Side-chain substitutions in a minibinder for a DinB-like protein

The target, a DinB-like domain-containing protein from Paenibacillus: MNVDKTINEYEQFCKWTATLHRLSDIDWHSQVKEGKASIAEIIAHLRNWDLHLINVVIPSIKKGEGMVFPDFDSFNTKAYGYAKSGISKDQLLQEFSSDRMRLINILREMKTEDVLLEVTANGARDCPNTGTPYSLLYIIHEFSEHDEHHKKQILNFLT

The starting design, a 63-residue minibinder: QKESEEALKEAIKRFEKMAEALKSGDLTKFSRDGDDDDYDDDELFFAWLFFNTFLEQLLKKAQ

Computed backbone of the complex, before any changes:
């Protein structure tokens, strides 16, 4: 897992989300599959997770502490509410891109050793499914795979 | 309370599904690309990535 490659992949997602400005408001608010989040809700929750990394996780790592992640369900519910708050498609997409680029700039300014540092996530040292020790870089890698999952969902809905 | 009991029943059911998938070697439900109508997509992702945290959060909902 290469630091620069991982950060670049996480950044490149914004080039694709910029194309979503062309969506109708109907499509923007449509569930990608019955019972699933809408495109708007997907973007909002990806943005809120970036803000959590910026405002909570990275500061904790810089203090020599582990990563803290909130209740996933309630955290996402707040983001879904924001997507339905009356915020426009173009504004939410701009906020997402701006906040993602802020995170990317922070990651690139961090010492490589701090990005790679093995830290706990809510007290756990390793991902049980991969055996990989948690680190900020590992989280960014998995969040990038999560982004690609949602990109696939959105593209399947649009076709 | 009733809602605590129902949450506990669901946590146990989900744990049993996870245990069965591990025994059978079918881990596709717990991949980042998992697609199962019984689970939300983010729930599958976070359960896969942060298994211990996901289990603790399910158990909290059971209380």
């Amino acid at each position: 897992m290469n630091v620069d490659k991982t950060i670049n992949e996480y950044e490149q997602f914004c080039k694709w989300t910029a194309t979503l400005h062309r969506l109708s408001d109907i499509d923007w608010h449509s569930q990608v599959k019955e019972g699933k989040a809408s495109i708007a809700e997907i973007i909002a929750h990806l943005r809120n997770w970036d803000l959590h990394l910026i405002n909570v996780v990275i500061p904790s790592i810089k203090k020599g502490e582990g990563m803290v992640f909130p209740d996933f369900d309630s955290f996402n519910t707040k983001a879904y509410g924001y997507a339905k708050s009356g915020i426009s498609k173009d504004q939410l997409l701009q906020e997402f891109s701006s906040d993602r680029m802020r995170l990317i700039n922070i990651l690139r300014e961090m010492k490589t050793e701090d990005v790679l540092l093995e830290v706990t996530a809510n007290g756990a040292r390793d991902c049980p499914n991969t055996g990989t020790p948690y680190s900020l870089l590992y989280i960014i890698h998995e969040f990038s795979e999560h982004d690609e999952h949602h990109k696939k969902q959105i593209l399947n809905f649009l076709t | 309370q009733k809602e605590s009991e129902e949450a506990l029943k669901e946590a146990i059911k989900r744990f049993e599904k996870m245990a069965e998938a591990l025994k059978s070697g079918d881990l596709t439900k717990f991949s980042r690309d998992g697609d199962d109508d019984d689970y939300d997509d983010d729930e599958l992702f976070f359960a896969w990535l942060f298994f211990n945290t996901f289990l603790e959060q399910l158990l909290k909902k059971a209380q």

The site combines helical target residues, including His45, Trp49, Phe72, Glu142, Phe143, His146 and His150, with loops carrying Lys36, Asp71, Asn122, Asn129 and Tyr134. Every structure and outcome here is a model's prediction, plausible but untested by experiment. Each variant is built on the running best and compared with it. Residues belong to the binder unless marked as the target's.

1. Q: What does F50L, an aromatic-to-aliphatic substitution in a binder loop, do? A: It is expected to make little difference. Phe50 lies against target Phe69, Phe72, Ala121, Tyr134 and Ile139. Leucine keeps the aromatic partners but no longer reaches Ala121 or Ile139, which suggests that a somewhat smaller hydrophobic group is enough. The starting design remains the running best.

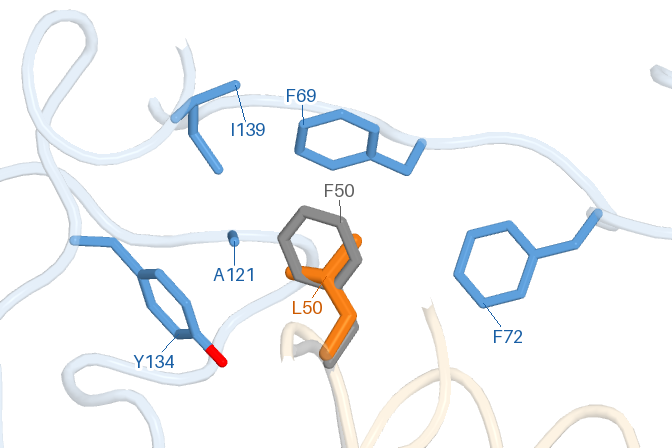
F50L, with the old side chain in gray, the new one in orange, and target Phe69, Phe72, Ala121, Tyr134 and Ile139 in blue. In every panel, a dashed line is a polar contact in that particular model; the text counts only contacts that most of the models share.

2. Q: How does D33E/F50T, which changes two loop positions, fare? A: The modelled interaction gets weaker, and the binder cannot be placed reliably. Asp33 only grazes target His149, whereas Phe50 occupies a hydrophobic patch. Threonine may be too small and polar for a spot where leucine serves, though Glu33 could share the blame.

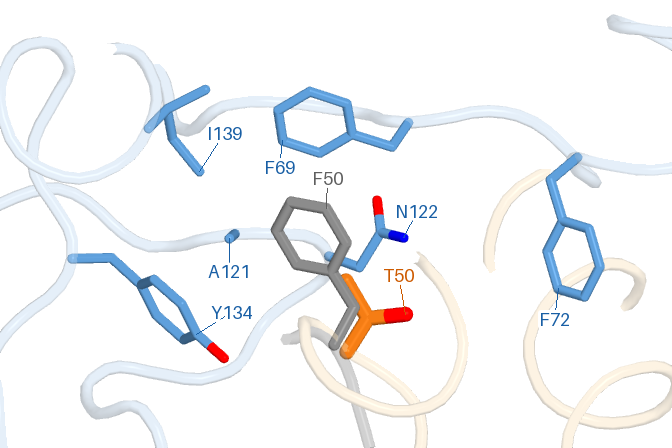
F50T among target Phe69, Phe72, Ala121, Asn122, Tyr134 and Ile139.

3. Q: What follows from F45Y/L49Y, a pair of tyrosines in helix 2? A: The pair is expected to hurt, and no trustworthy pose emerges. In the running best, Phe45 rests on target Glu142, Phe143 and His146, and Leu49 on target Tyr138, Glu142 and Phe143. Both substitutions add bulk and a hydroxyl, which closely packed positions may not accommodate.

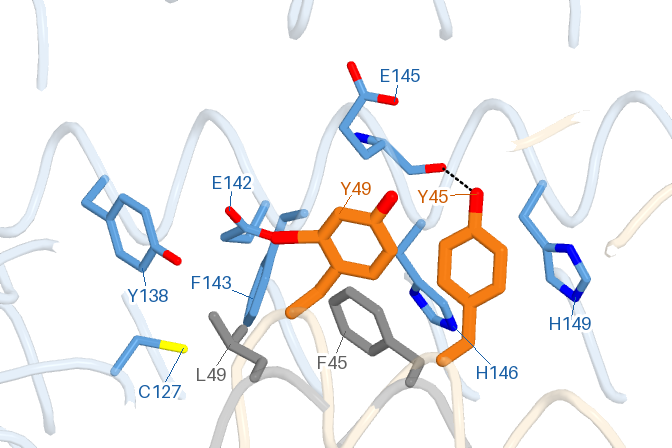
F45Y/L49Y beside target Tyr138, Glu142, Phe143 and His146.

4. Q: What about A11R/R32E, adding a positive charge in helix 1 and reversing one in a loop? A: This is predicted to boost binding, and it becomes the running best. Ala11 has no lasting contact, but Arg11 forms a salt bridge with target Asp71. Glu32 gives up the hold Arg32 had on target Glu142 and Glu145; Lys29 now pairs with those acids, and Phe30 settles against Glu145. Asp35 loses its bridge to target Lys33, and Gln57 loses contact with target Pro70 and Asp71. The new charge pairs may outweigh these losses, but neither substitution can be credited alone.

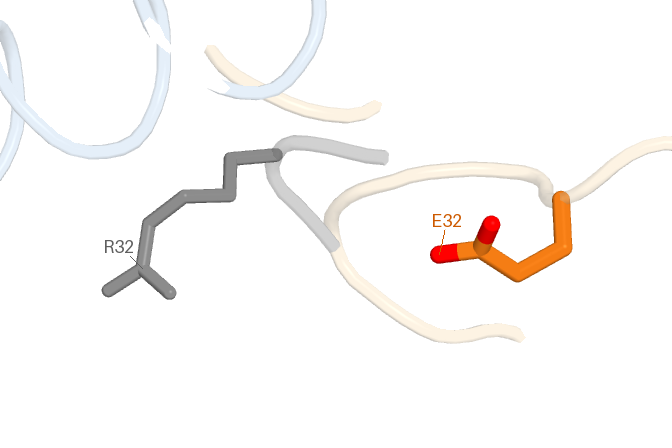
R32E, with the old binder laid onto the new pose and no target residue near enough to draw.

5. Q: Does L22F/D42E, enlarging a residue in each of helices 1 and 2, help or hurt? A: The modelled interaction gets stronger, and both substitutions are carried forward. Like Asp42, Glu42 hydrogen-bonds to target His45, Asn76, His146 and His150, but it also presses against His45 and His146. Its extra methylene plausibly seats the carboxylate more snugly among the histidines. Position 22 only brushes target Asn129 before and after, though its contribution cannot be excluded.

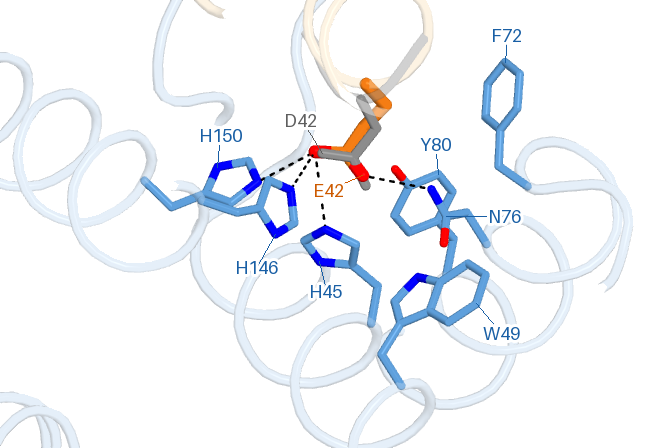
D42E with target His45, Asn76, His146 and His150.

6. Q: What does L49Y do by itself? A: It is predicted to diminish binding sharply, leaving no dependable pose. Leu49 nestles against target Tyr138 and Glu142 while its backbone hydrogen-bonds to target Tyr134. A rigid phenol ring probably cannot fit there, and this could suffice to explain variant 3.

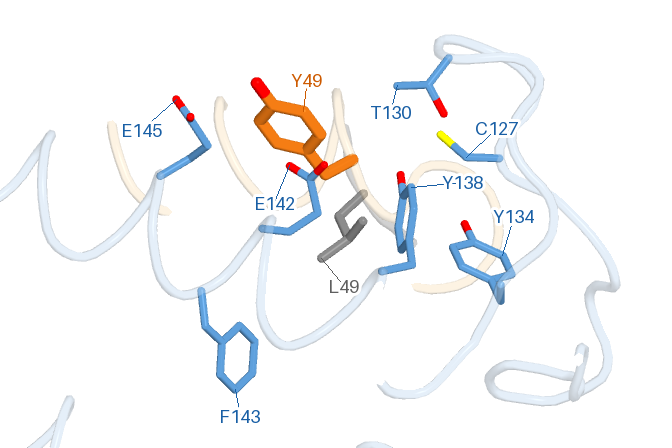
L49Y near target Tyr134, Tyr138, Glu142 and Phe143.

7. Q: And F45Y/L49M, with a flexible methionine at position 49? A: This is expected to hurt badly, and the binder's placement becomes uncertain. Tyr45 may force a hydroxyl into the space bounded by target Glu142, Phe143 and His146, or unbranched methionine may fit against target Tyr138 less well than leucine. The variant cannot distinguish these possibilities.

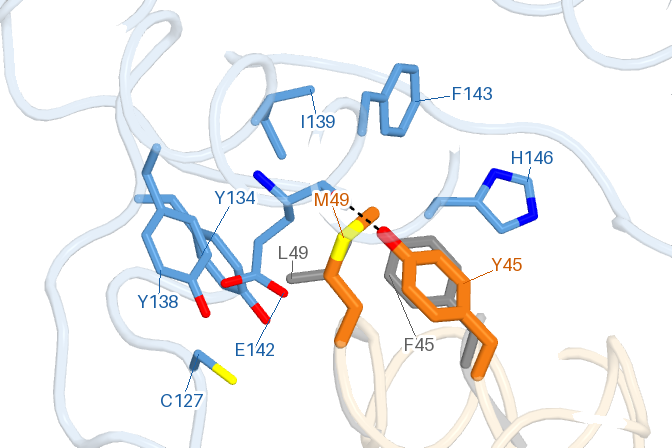
F45Y/L49M beside target Tyr134, Tyr138, Glu142, Phe143 and His146.

8. Q: How does E20S/T53Q, in helices 1 and 3, compare? A: The modelled interaction weakens. Thr53 touches target Ala121, Asn122 and Ala124, while the longer Gln53 keeps only Asn122, suggesting a poorer fit to that loop. Position 20 goes from no stable contact to skimming target Asn129. Lys23 replaces Lys29 at target Glu142 and Glu145, and Arg11 loses target Asp71.

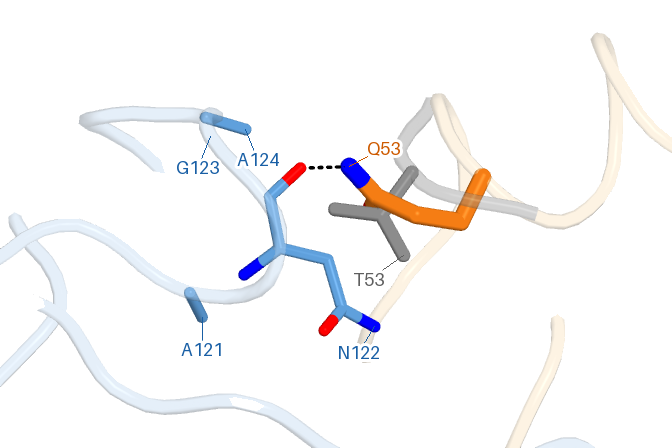
T53Q against target Ala121, Asn122, Gly123 and Ala124.

9. Q: What comes of R11Y/F45I, in helices 1 and 2? A: A large loss of binding is predicted, with no reliable pose. Tyrosine lacks the charge that pairs Arg11 with target Asp71, and branched isoleucine cannot offer the flat face that Phe45 presents to target Phe143 and His146. Either change might be responsible.

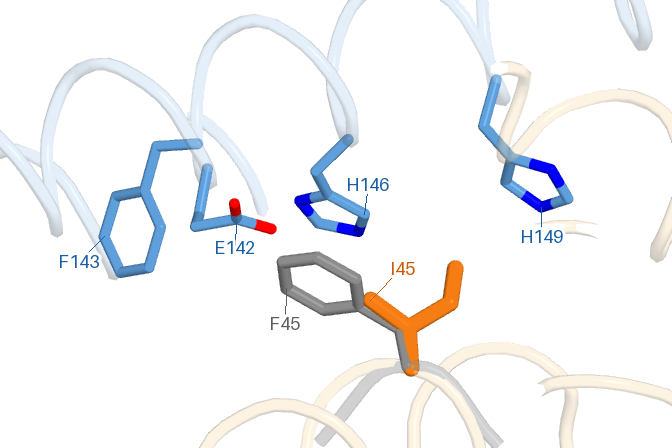
F45I with target Glu142, Phe143, His146 and His149.

10. Q: What happens when D41M removes an acid from helix 2? A: The modelled interaction gets much weaker, and the model no longer settles on a pose. Asp41 makes a salt bridge with target Lys36 and hydrogen bonds with target His149 and Gln153. Methionine cannot reproduce this polar network, which is the likely cause.

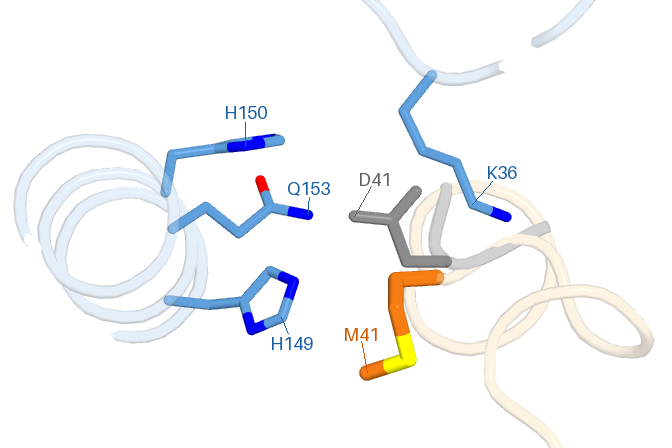
D41M near target Lys36, His149, His150 and Gln153.

11. Q: What does D33E/L49W, lengthening a loop acid and enlarging a helix 2 residue, bring? A: It is predicted to diminish binding severely, and the complex is poorly defined. Asp33 touches target Lys33 in the running best, so lengthening it may matter. Tryptophan is even larger than tyrosine, however, and crowding where Leu49 meets target Tyr138 and Glu142 would agree with variant 6.

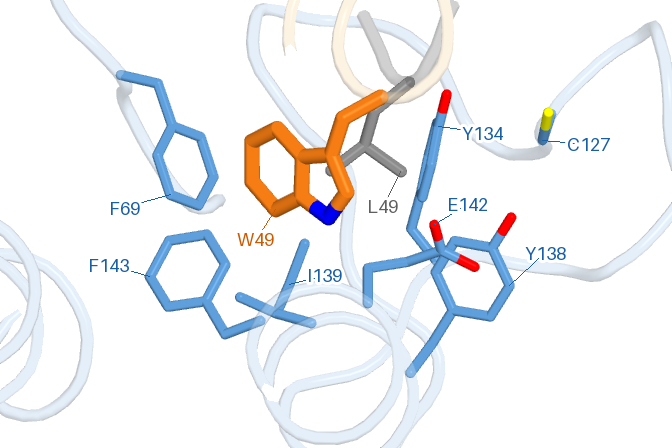
L49W among target Tyr134, Tyr138, Ile139, Glu142 and Phe143.

12. Q: And a tryptophan one turn earlier in helix 2, F46W? A: This is expected to help, and the variant becomes the running best. Trp46 keeps the partners of Phe46, target Trp49, Phe72 and Phe143, and its broader ring probably fills this aromatic pocket more completely. Trp48 gains contact with target Cys127, and Phe50 with target Phe72. Arg11 switches from target Asp71 to Asp73, while Glu42 loses its hydrogen bond to target Asn76.

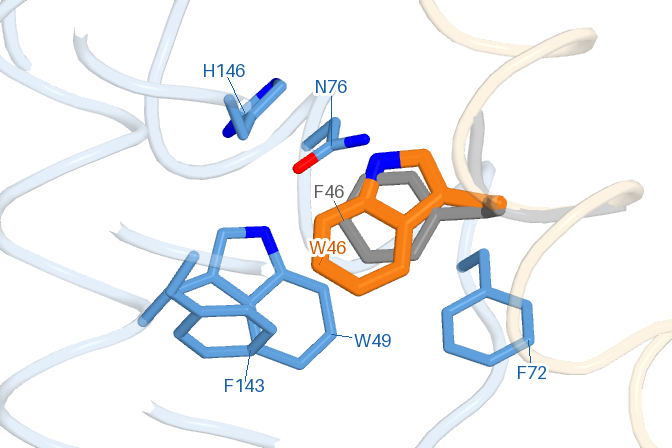
F46W with target Trp49, Phe72, Asn76, Phe143 and His146.

13. Q: What is the effect of E20S/D33E, two polar substitutions in helix 1 and a loop? A: The modelled interaction becomes far weaker. Neither position holds a steady contact with the target before or after, so direct contacts do not explain this. Elsewhere, Phe50 and Thr53 come away from target Phe72 and Arg11 returns to target Asp71, hinting at an indirect change in how the binder sits.

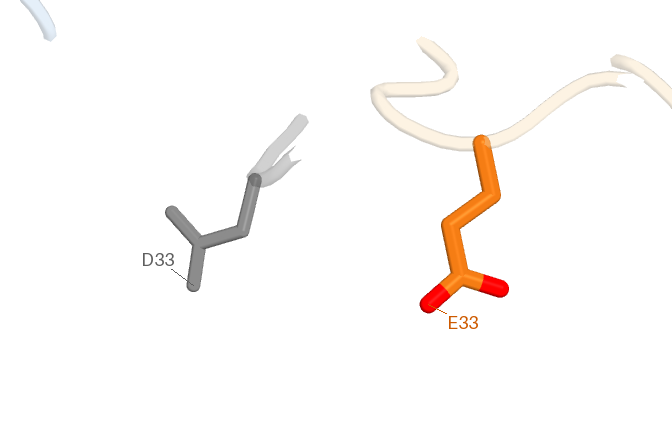
D33E, with the old binder overlaid on the new pose and no target residue within drawing range.

14. Q: How does T53Q fare alone? A: It is expected to hurt greatly. Thr53 now lies against target Phe72 and Asn122 and hydrogen-bonds to the backbone of target Ala121. Gln53 keeps that bond and Asn122, but trades Phe72 for target Ala124. Phe45 also loses target Phe143, and Arg11 loses target Asp73. As in variant 8, compact threonine seems to fit better than a long amide.

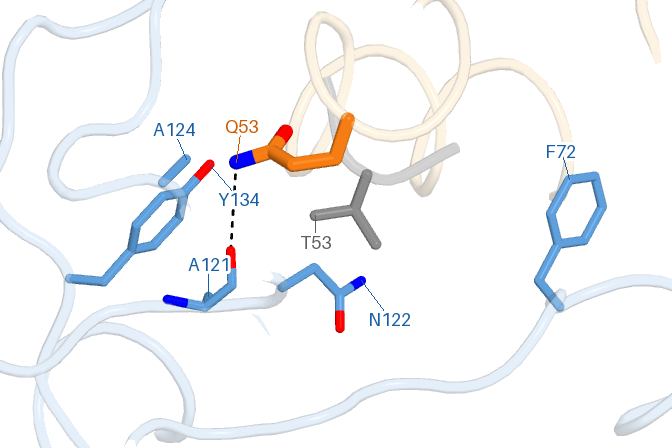
T53Q beside target Phe72, Ala121, Asn122 and Ala124.

15. Q: What if a second helix 3 substitution joins it, in T53Q/Q57D? A: Predicted binding falls steeply. Gln53 retains only target Asn122. Gln57 hydrogen-bonds to the backbone of target Pro70 and Phe72 and leans on Asp71 and Phe72, but Asp57 makes no lasting contact. It is shorter, lacks the amide donor and may be repelled by target Asp71. Since T53Q is expected to hurt alone, the cost of Q57D remains unclear.

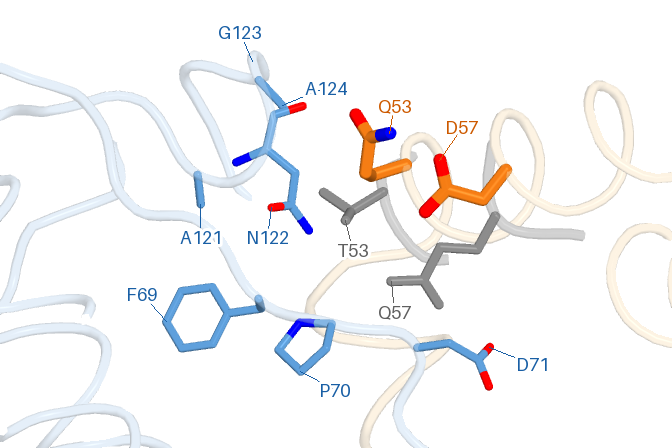
T53Q/Q57D with target Pro70, Asp71, Ala121 and Asn122.

16. Q: What about F54I/Q57S, two smaller side chains in helix 3? A: The pair is predicted to diminish binding greatly. Phe54 covers target Phe72 and Asp73, whereas Ile54 meets only Phe72. Ser57 loses the hold of Gln57 on target Pro70, Asp71 and Phe72, presumably for lack of reach. Phe50 and Thr53 also leave target Phe72, so this whole edge appears to loosen.

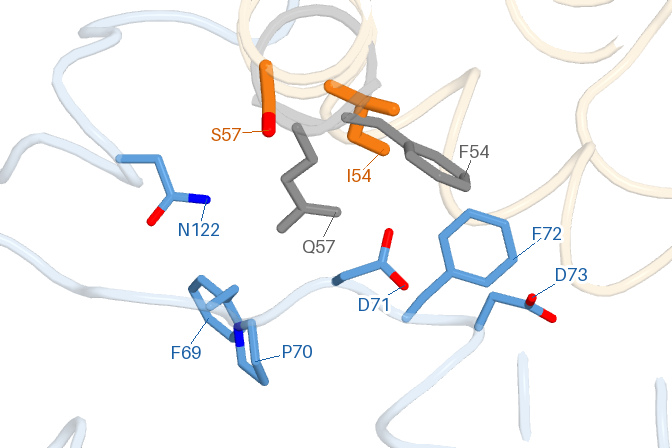
F54I/Q57S near target Pro70, Asp71, Phe72 and Asp73.

17. Q: How does D33E/F51V, in a loop and helix 3, turn out? A: The modelled interaction is much weaker. Val51 still touches target Pro128, though it lacks a ring to stack on the proline, and position 33 stays clear of the target. Phe45 loses target Phe143, Thr53 its bond to target Ala121, and Arg11 its bridge to target Asp73. Lost ring surface may matter, but D33E appears in other unfavorable variants and could contribute.

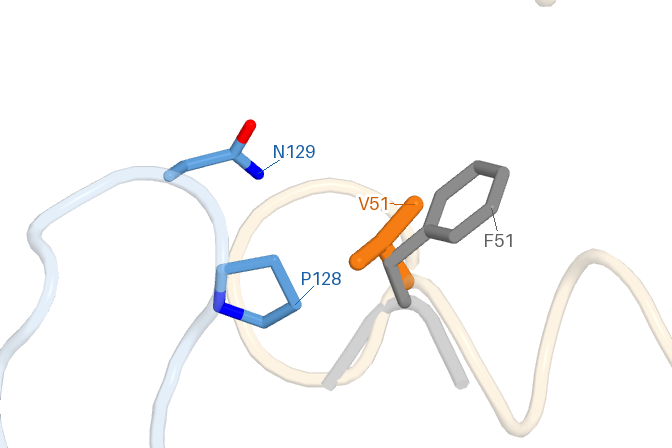
F51V beside target Pro128 and Asn129.

18. Q: What does F54I do without a change at position 57? A: It is expected to hurt considerably. Ile54 scarcely reaches target Phe72 and loses target Asp73. Phe50 and Thr53 again part from target Phe72, and Arg11 from Asp73. The Phe54 ring probably steadies this group of contacts, and its loss could account for variant 16.

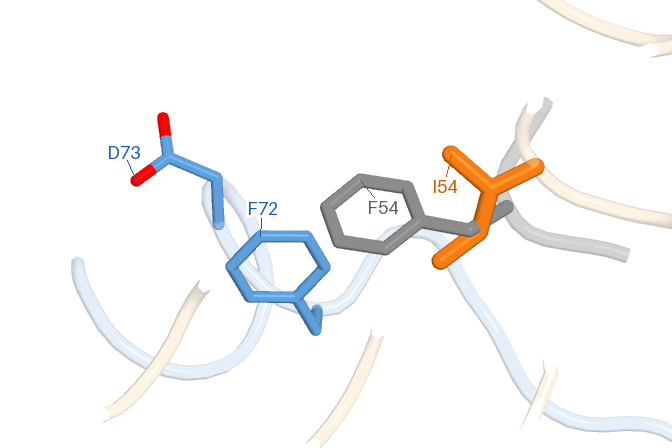
F54I with target Phe72 and Asp73.

The overall best is variant 12, carrying A11R/L22F/R32E/D42E/F46W. It is predicted to bind far better than the starting design, with a confidently modelled interface.

Its sequence: QKESEEALKERIKRFEKMAEAFKSGDLTKFSEDGDDDDYDDEELFWAWLFFNTFLEQLLKKAQ

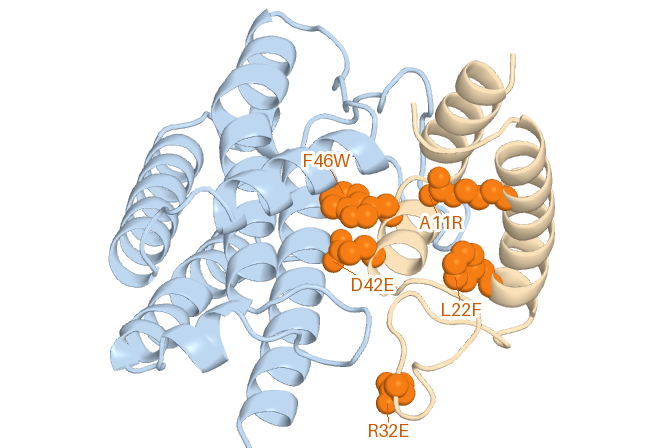
The whole final complex, with the target pale blue, the binder pale orange and side chains that differ from the start as orange spheres.

What does this target want from a binder? The predictions favor a hydrophobic core with the right size at each position: tryptophan at 46 for target Trp49, Phe72 and Phe143, leucine at 49 against target Tyr138, and phenylalanine or leucine at 50. Phe45 and Phe51 look worth keeping, although neither is changed alone. Helix 3 is best modelled with compact Thr53 and aromatic Phe54 around target Phe72, alongside the backbone hydrogen bonds of Gln57.

Around that core, the predictions favor complementary polar groups: Asp41 for target Lys36, His149 and Gln153, and an acid at 42 among the target's histidines. Arg11 and Lys61 meet the acidic patch at target Asp71 and Asp73, and Lys29 meets target Glu142 and Glu145. Glu3 still sits near the like charge of target Asp73, an untested liability.

They argue against large rings at 49, methionine at 41, glutamine at 53 and isoleucine at 54. D33E and E20S also deserve caution: although never tried alone, every variant containing either is predicted to diminish binding.